# Minibinder substitutions against Xylella fastidiosa YbeY

The target is endoribonuclease YbeY from Xylella fastidiosa.

Target sequence: MTRGPIFLNVGISYGLPRTKLPAAVSFRKWVAATLQGRIRKADLAIRIVDEKEGRALNYHYRNKDYATNVLSFPAQLPEPFPKALKIPLLGDIVMCAPVIAREATEQGKSLSAHYAHLTVHGTLHLLGWNHEDHQEADAMEQLEREILANLGISDPYLGEY

Starting binder sequence: GGRLAFNIFEQARFARLFSEAAAEDGDPHGARVLAEAEDVLAEAFDEVRDDEERTARLLRREFARLERDPENGPLLRAMRDQLFAP

A model of the two together, with the target as the first chain:
Amino acid sequence: MTRGPIFLNVGISYGLPRTKLPAAVSFRKWVAATLQGRIRKADLAIRIVDEKEGRALNYHYRNKDYATNVLSFPAQLPEPFPKALKIPLLGDIVMCAPVIAREATEQGKSLSAHYAHLTVHGTLHLLGWNHEDHQEADAMEQLEREILANLGISDPYLGEY
Amino acid sequence: GGRLAFNIFEQARFARLFSEAAAEDGDPHGARVLAEAEDVLAEAFDEVRDDEERTARLLRREFARLERDPENGPLLRAMRDQLFAP
Repeated sequence: MTRGPIFLNVGISYGLPRTKLPAAVSFRKWVAATLQGRIRKADLAIRIVDEKEGRALNYHYRNKDYATNVLSFPAQLPEPFPKALKIPLLGDIVMCAPVIAREATEQGKSLSAHYAHLTVHGTLHLLGWNHEDHQEADAMEQLEREILANLGISDPYLGEY
Repeated sequence: GGRLAFNIFEQARFARLFSEAAAEDGDPHGARVLAEAEDVLAEAFDEVRDDEERTARLLRREFARLERDPENGPLLRAMRDQLFAP
């Protein structure tokens, strides 16, 4: 079996009650699977937000007045920075729980599988992947399928062809 | 707007990591100053949606004070610049 990164720090911040949200260990597993074979050290944060906070962030960052499922914010490290900081700061992922729950229901997916896909998707964006044209989208989607298959999670794009 | 709110969130997380790194570098004073920066930013994050202008004034004042630290001032200035980046 391929192992995840040696030094992976994933901070999980819950901006709403956690009772129906994935545990922090699940998010760490999904991130680790995404980083496997790409980098050995990483730090990132995932913040789970309600619709009000998600809408505010999407409005302020993307000028769109609605909540979206996931936002990725690649890190822009200030300079100078401390020498002891020896781990790459990838950035932050914001996930809007009510939007994700509605999407999972509408798409007939388990909530866990949908969170896993969006966590993989957001982490790939922090690594610099995008899907701005058809070639980039196809490559990114194929990578997502492969990562999720290694996690035992069904193809998230099944039925979209 | 939303850029300030997100910049506050991002810099609060960085402040914590930089505080931990400063402690590891044997700079307990710098660790304390950067932990104070995290506290200021966390409180600002709670307020920014209610009054962005007041929050920006508070952050400028608090970072002006924190930036006077002889050793960590340049880092804190860089963090302040990131807070207000477009």

All structures here are computed rather than measured, so every effect on binding is a prediction.

## 1. Phe6Leu

Phe6Leu, in binder helix 1, leaves the modelled interface about level with the start. Phe6 rests against target Leu57, Phe73 and Asp92. Leucine keeps Phe73 and Asp92 and trades Leu57 for Val94, while some contacts shift elsewhere, including the loss of binder Phe9 against target Arg47. An aromatic ring appears dispensable here if another hydrophobic side chain fits. The starting design remains the current lead.

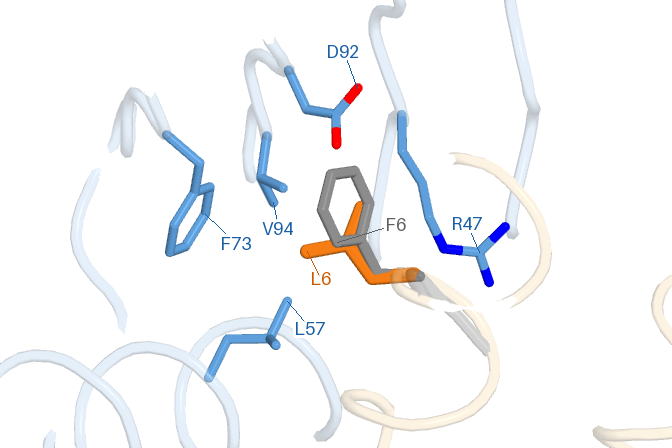
Phe6Leu near target Leu57, Phe73, Asp92 and Val94, with the old binder laid onto the new pose, the old side chain gray, the new one orange and target residues blue. In every panel, a dashed line is a polar contact in that particular model; a bond that most other predictions lack is treated as absent in the text.

## 2. Phe6Ile

The calculation disfavors Phe6Ile. This candidate cannot be placed reliably, so what becomes of the contacts with target Leu57, Phe73 and Asp92 is unknown. Isoleucine matches leucine in size but branches next to the backbone, which suggests that shape matters as well as hydrophobicity. Phe6 stays.

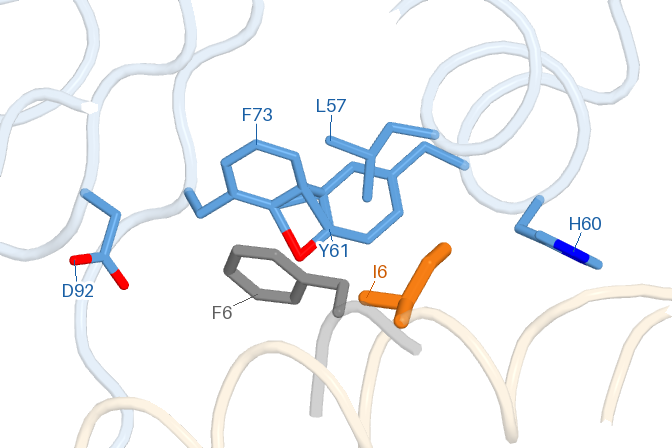
Phe6Ile with target Leu57, His60, Tyr61, Phe73 and Asp92.

## 3. Glu10Gln

With Glu10Gln in helix 1, the modelled interface improves greatly. Glu10 holds a negative charge close to target Asp92, which is also negative. Glutamine has nearly the same shape, but its neutral amide lies against Asp92 and hydrogen bonds to it. Turning a repulsion into an attraction probably accounts for the gain. Farther along the helix, binder Phe14 reaches target Leu77, and binder Asp25 adds a hydrogen bond to the backbone of target Lys83. This candidate becomes the current lead.

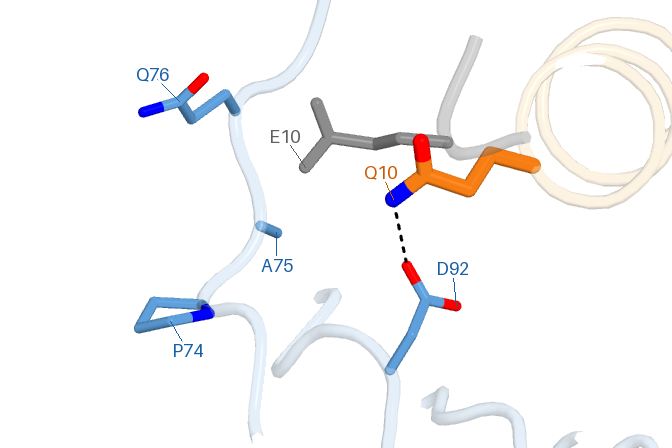
Glu10Gln with target Pro74, Ala75, Gln76 and Asp92.

## 4. Ala22Thr

Ala22Thr is strongly disfavored by the calculation. Ala22, in helix 1, only grazes target Pro82, and the threonine candidate has no dependable pose to inspect. The larger side chain may crowd the target loop, and threonine also suits a helix less well than alanine, but both explanations are inferences. The current lead keeps Ala22.

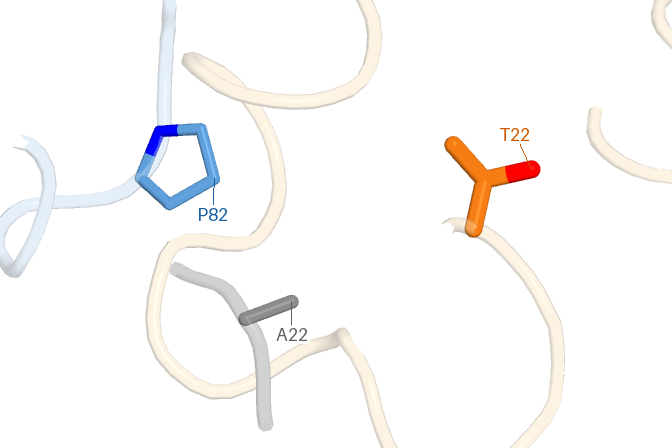
Ala22Thr beside target Pro82, with the candidate laid onto the earlier design's pose.

## 5. Phe6Asn

The modelled interface deteriorates sharply with Phe6Asn. In the current lead, Phe6 sits among target Leu57, Phe73, Asp92 and Val94, whereas the asparagine candidate's placement is uncertain. A short polar amide is probably a poor cover for this mostly hydrophobic patch, and the substitution is dropped.

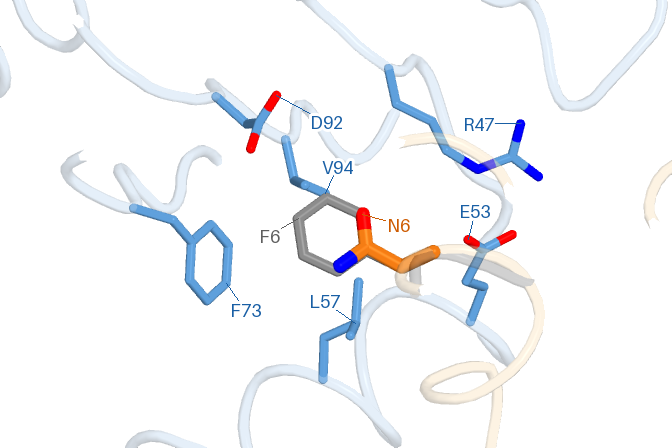
Phe6Asn near target Leu57, Phe73, Asp92 and Val94, with the candidate superimposed on the earlier design's pose.

## 6. Gln11Trp

Gln11Trp, in helix 1, is disfavored by the calculation. Gln11 makes only glancing contact with target Pro78, while tryptophan lies against target Leu77 and Phe81. Some contacts appear elsewhere, but binder Phe14 and Phe18 both lose target Pro78, and binder Leu17 loses target Leu89. The large ring seems to gain its place at the expense of existing hydrophobic packing. Gln11 is retained.

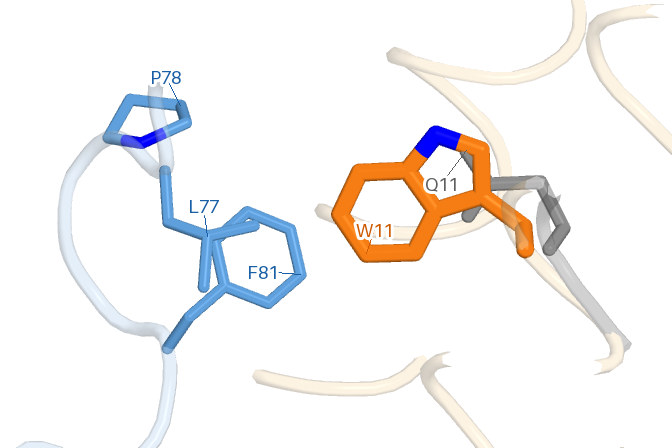
Gln11Trp with target Leu77, Pro78 and Phe81.

## 7. Arg3Val

The calculation favors Arg3Val. Near the start of helix 1, Arg3 leans on target His60 and hydrogen bonds to it. Valine gives up that bond but touches Ala56, Leu57 and His60 along the target helix, where a compact nonpolar group plausibly fits better than a long charged one. Binder Asn7 also gains a hydrogen bond to target Tyr61, and binder Arg49 a salt bridge to target Glu53, so part of the benefit may be indirect. Val3 joins Gln10 in the current lead.

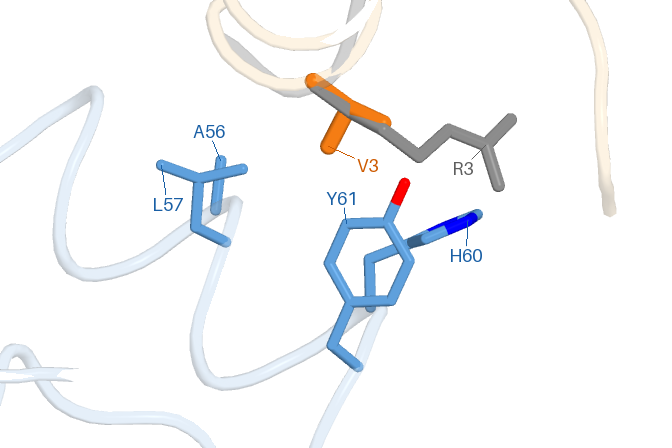
Arg3Val with target Ala56, Leu57, His60 and Tyr61.

## 8. Leu75Asn

With Leu75Asn in helix 4, the modelled interface deteriorates. Leu75 spans target Pro78, Glu79, Pro80 and Phe81, whereas asparagine merely brushes the prolines. Helix 1 loosens from the same loop, as binder Phe14 loses target Pro78, binder Ala21 loses target Pro82 and binder Asp25 loses its bond to the target Lys83 backbone. This proline-rich surface likely needs a nonpolar partner, and Leu75 stays.

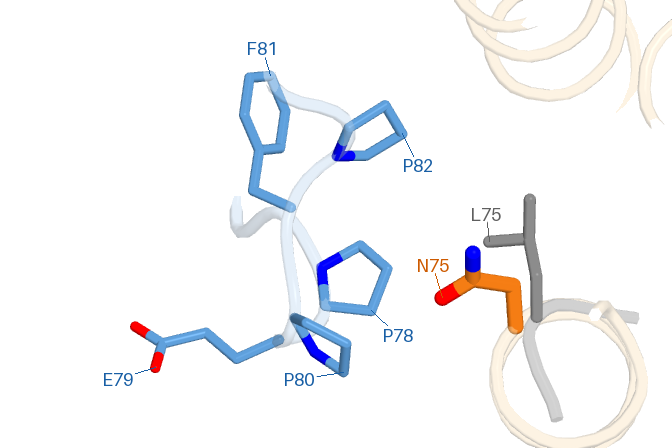
Leu75Asn beside the target loop from Pro78 to Pro82.

## 9. Phe6Gln

Phe6Gln is disfavored by the calculation. Phe6 now contacts target Leu57, Tyr61, Phe73, Asp92 and Val94, and glutamine exchanges that packing for hydrogen bonds to target Arg47 and Asp92. Meanwhile, the bonds from binder Gln10 to target Asp92 and from binder Asn7 to target Tyr61 disappear. The new polar contacts apparently cannot repay the loss of hydrophobic cover and neighboring bonds. The current lead is unchanged.

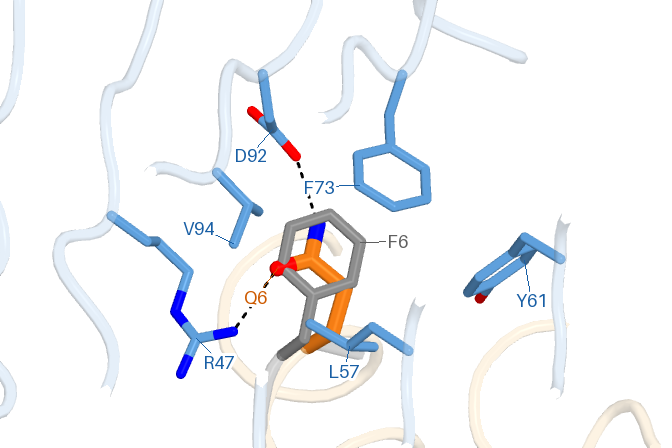
Phe6Gln with target Arg47, Leu57, Tyr61, Phe73, Asp92 and Val94.

## 10. Asn7Arg

The modelled interface improves with Asn7Arg in helix 1. Asn7 hydrogen bonds to target Tyr61, and arginine bonds to both Tyr61 and the adjacent His60. Its longer reach and broad hydrogen-donating tip probably let it bridge these side chains, outweighing the loss of binder Val3's contact with target Ala56. Arg7 is carried forward with Val3 and Gln10.

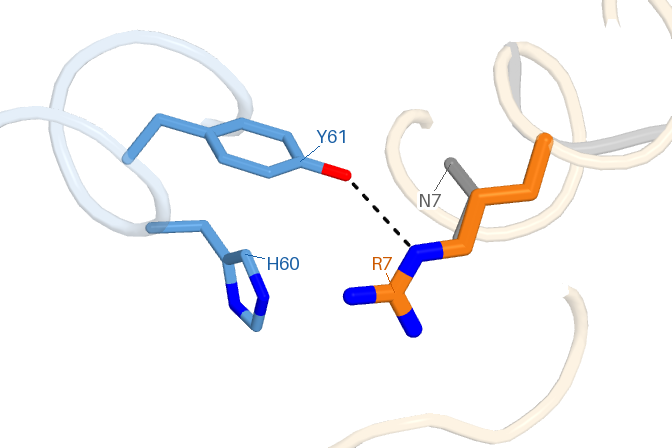
Asn7Arg with target His60 and Tyr61.

## 11. Phe18Leu

The calculation disfavors Phe18Leu. From helix 1, Phe18 reaches target Leu77, Pro78, Phe81, Pro82 and Leu85, of which leucine retains only Phe81. Binder Phe14 picks up target Phe81 and Ile87, but binder Ala21 parts from target Pro82 and Ala84, and binder Asp25 loses its bond to the target Lys83 backbone. Leucine seems too small to fill the space that the ring occupies, so Phe18 is kept.

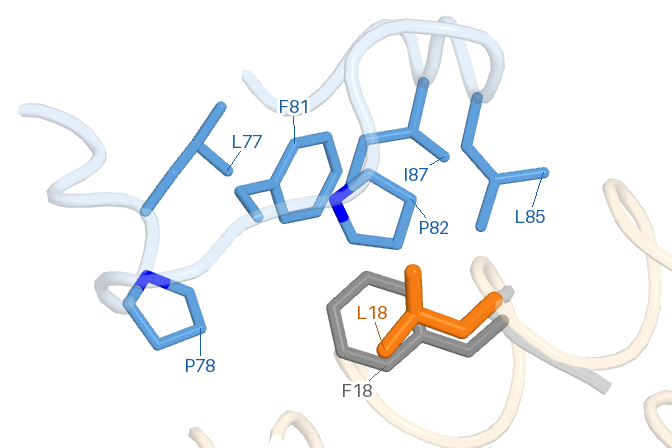
Phe18Leu with target Leu77, Pro78, Phe81, Pro82, Leu85 and Ile87.

## 12. Met79Tyr

Met79Tyr, in helix 4, makes the modelled interface deteriorate. Both side chains touch target Pro78, so tyrosine adds no new partner, while nearby binder Leu75 loses target Glu79 and Phe81. A rigid ring may fit less easily than flexible methionine and disturb how the loop meets the helix. Met79 remains.

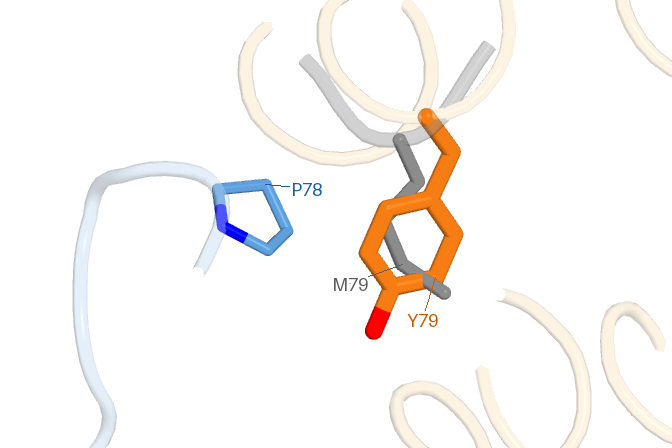
Met79Tyr beside target Pro78.

## 13. Met79Trp

Met79Trp is heavily disfavored by the calculation. Tryptophan also keeps the contact with target Pro78, but binder Phe18 loses target Pro78 and Phe81, and binder Asp25 no longer bonds to the target Lys83 backbone. Taken with the tyrosine result, this suggests that added bulk at position 79 increasingly disrupts the surrounding packing. The substitution is not carried forward.

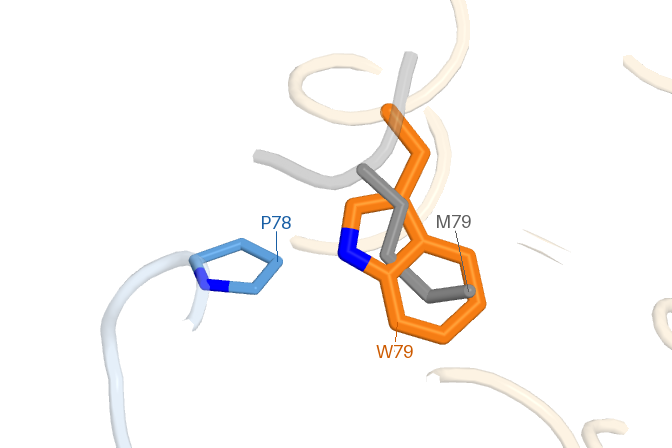
Met79Trp beside target Pro78.

## 14. Phe45Leu

With Phe45Leu in helix 2, the modelled interface deteriorates. Phe45 lies against target Arg47, which leucine scarcely reaches. An aromatic face can pair well with arginine's flat, positively charged group, and losing that pairing, or simply the reach, may explain the result. The current lead keeps Phe45.

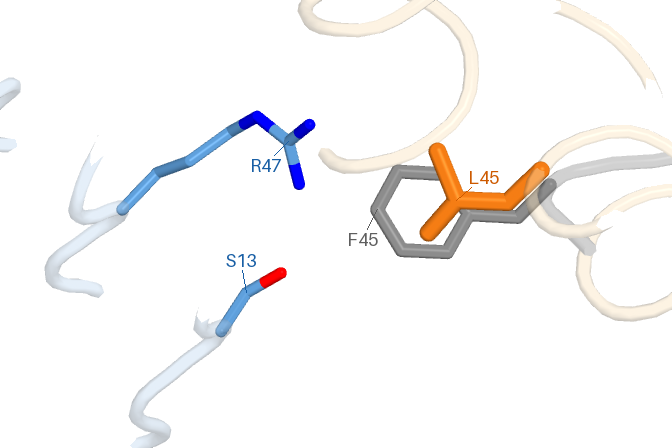
Phe45Leu with target Ser13 and Arg47.

## 15. Gly2His

The calculation is essentially indifferent to Gly2His. At the start of helix 1, Gly2 skims target Glu53, Ala56 and Leu57, and histidine makes fuller contact with Glu53 and Ala56. The contacts do not show why this extra packing brings no clear benefit. Gly2 stays.

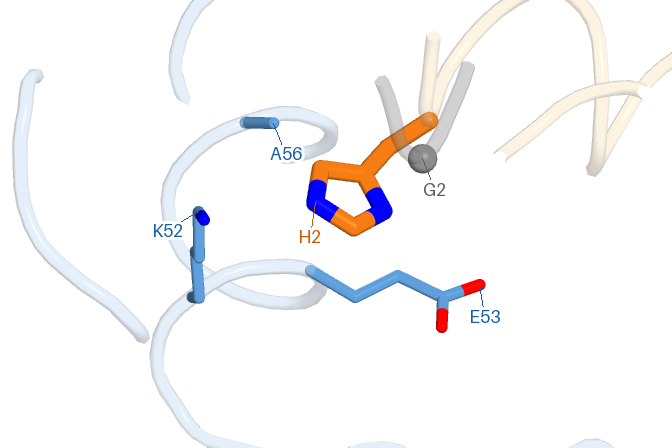
Gly2His with target Lys52, Glu53 and Ala56.

## 16. Phe18Trp

Phe18Trp is disfavored by the calculation. Of Phe18's target partners, Leu77, Pro78, Phe81, Pro82 and Leu85, tryptophan holds only Leu85. Binder Ala21 also loses target Pro82 and Leu85, and binder Asp25 loses its bond to the target Lys83 backbone. Gains elsewhere, including a salt bridge from binder Arg16 to target Asp43, do not appear to compensate. With both a smaller and a larger side chain disfavored, the site seems matched to phenylalanine, which is retained.

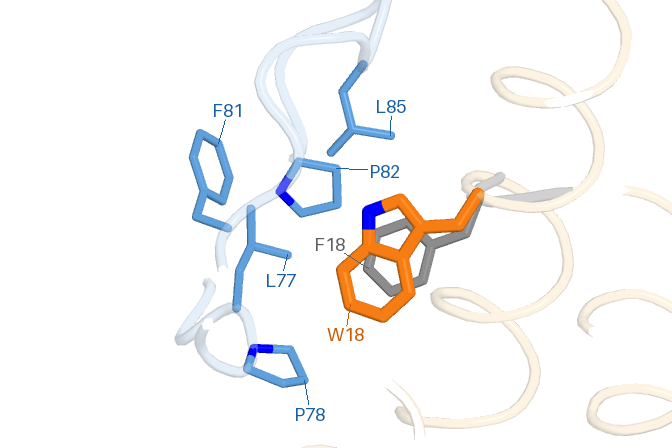
Phe18Trp with target Leu77, Pro78, Phe81, Pro82 and Leu85.

## 17. Thr55Val

Thr55Val leaves the modelled interface about as good as before. Neither side chain makes lasting contact with the target from this position in helix 3, which fits the neutral result. Binder Asp25 loses its bond to the target Lys83 backbone and binder Leu75 loses target Glu79, without evident cost. The current lead keeps Thr55.

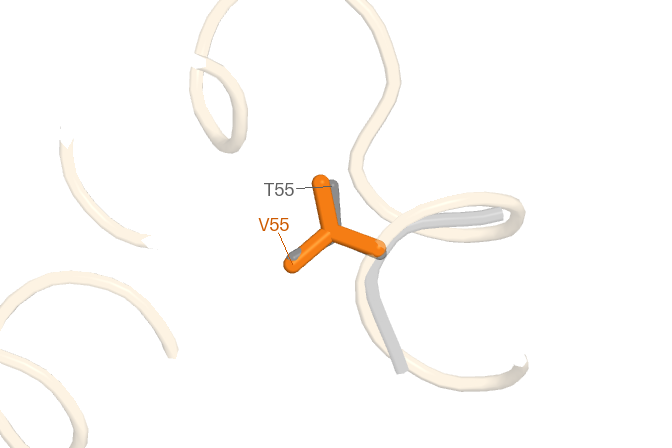
Thr55Val, with no target residue near enough to be drawn.

## 18. Asp25Glu

Asp25Glu, in helix 1, is neither clearly favored nor disfavored by the calculation. Asp25 touches target Lys83 and Ala84 and hydrogen bonds to their backbone. Glutamate preserves those bonds while resting against target Pro82 and Ala84, so either acidic side chain seems able to serve. Asp25 stays.

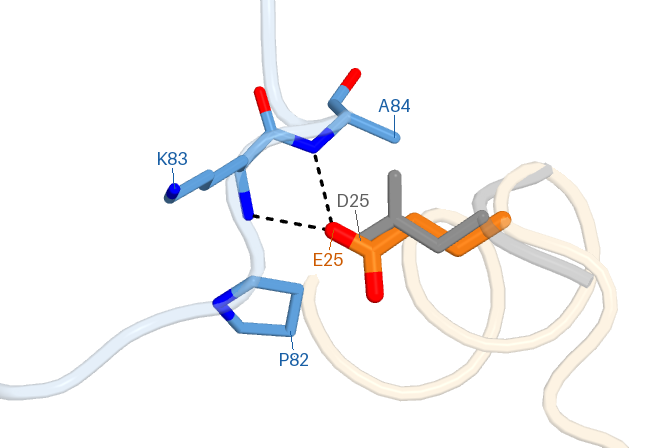
Asp25Glu with target Pro82, Lys83 and Ala84.

## Overall best design

The best design is Arg3Val + Asn7Arg + Glu10Gln. The calculation strongly favors it over the start, and its interface is predicted with confidence.

Final binder sequence: GGVLAFRIFQQARFARLFSEAAAEDGDPHGARVLAEAEDVLAEAFDEVRDDEERTARLLRREFARLERDPENGPLLRAMRDQLFAP

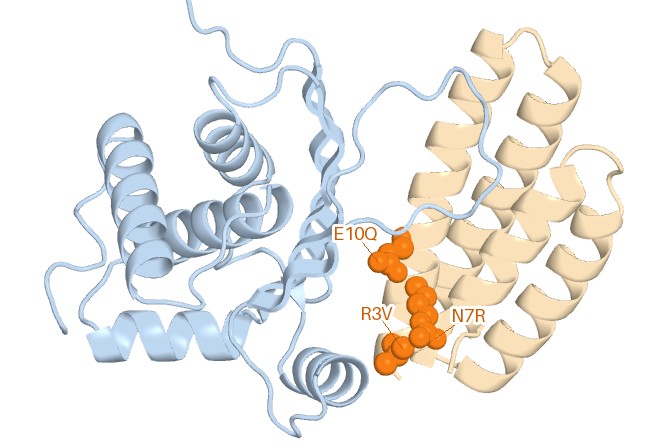
The whole final complex, with the target pale blue, the binder pale orange and the side chains that differ from the start shown as orange spheres.

## What this target wants from a binder

The predictions favor an interface carried mainly by binder helix 1, with care taken over charge near target Asp92. The largest gain comes from a neutral hydrogen-bonding glutamine in place of an acid at binder position 10, alongside binder Arg13, which forms salt bridges to target Asp43 and Asp92.

Facing the target helix that bears His60 and Tyr61, they favor a compact nonpolar residue at binder position 3 and a long hydrogen-bond donor, arginine, at position 7. Binder position 6 needs a suitably shaped hydrophobic group for the patch around target Phe73 and Val94. Phenylalanine and leucine serve about equally, while isoleucine and the polar amides are disfavored. In helix 2, aromatic Phe45 is preferred to leucine against target Arg47.

The target loop from Leu77 to Leu85 calls for closely fitted nonpolar side chains, supplied by binder Phe14, Phe18, Ala21, Leu75 and Met79, with either acid at binder position 25 to bond to its backbone. Here the predictions argue against shrinking or enlarging Phe18, making position 75 polar, replacing Ala22 with threonine, or placing bulky rings at positions 11 and 79. Around this loop, they favor preserving the existing fit over adding bulk.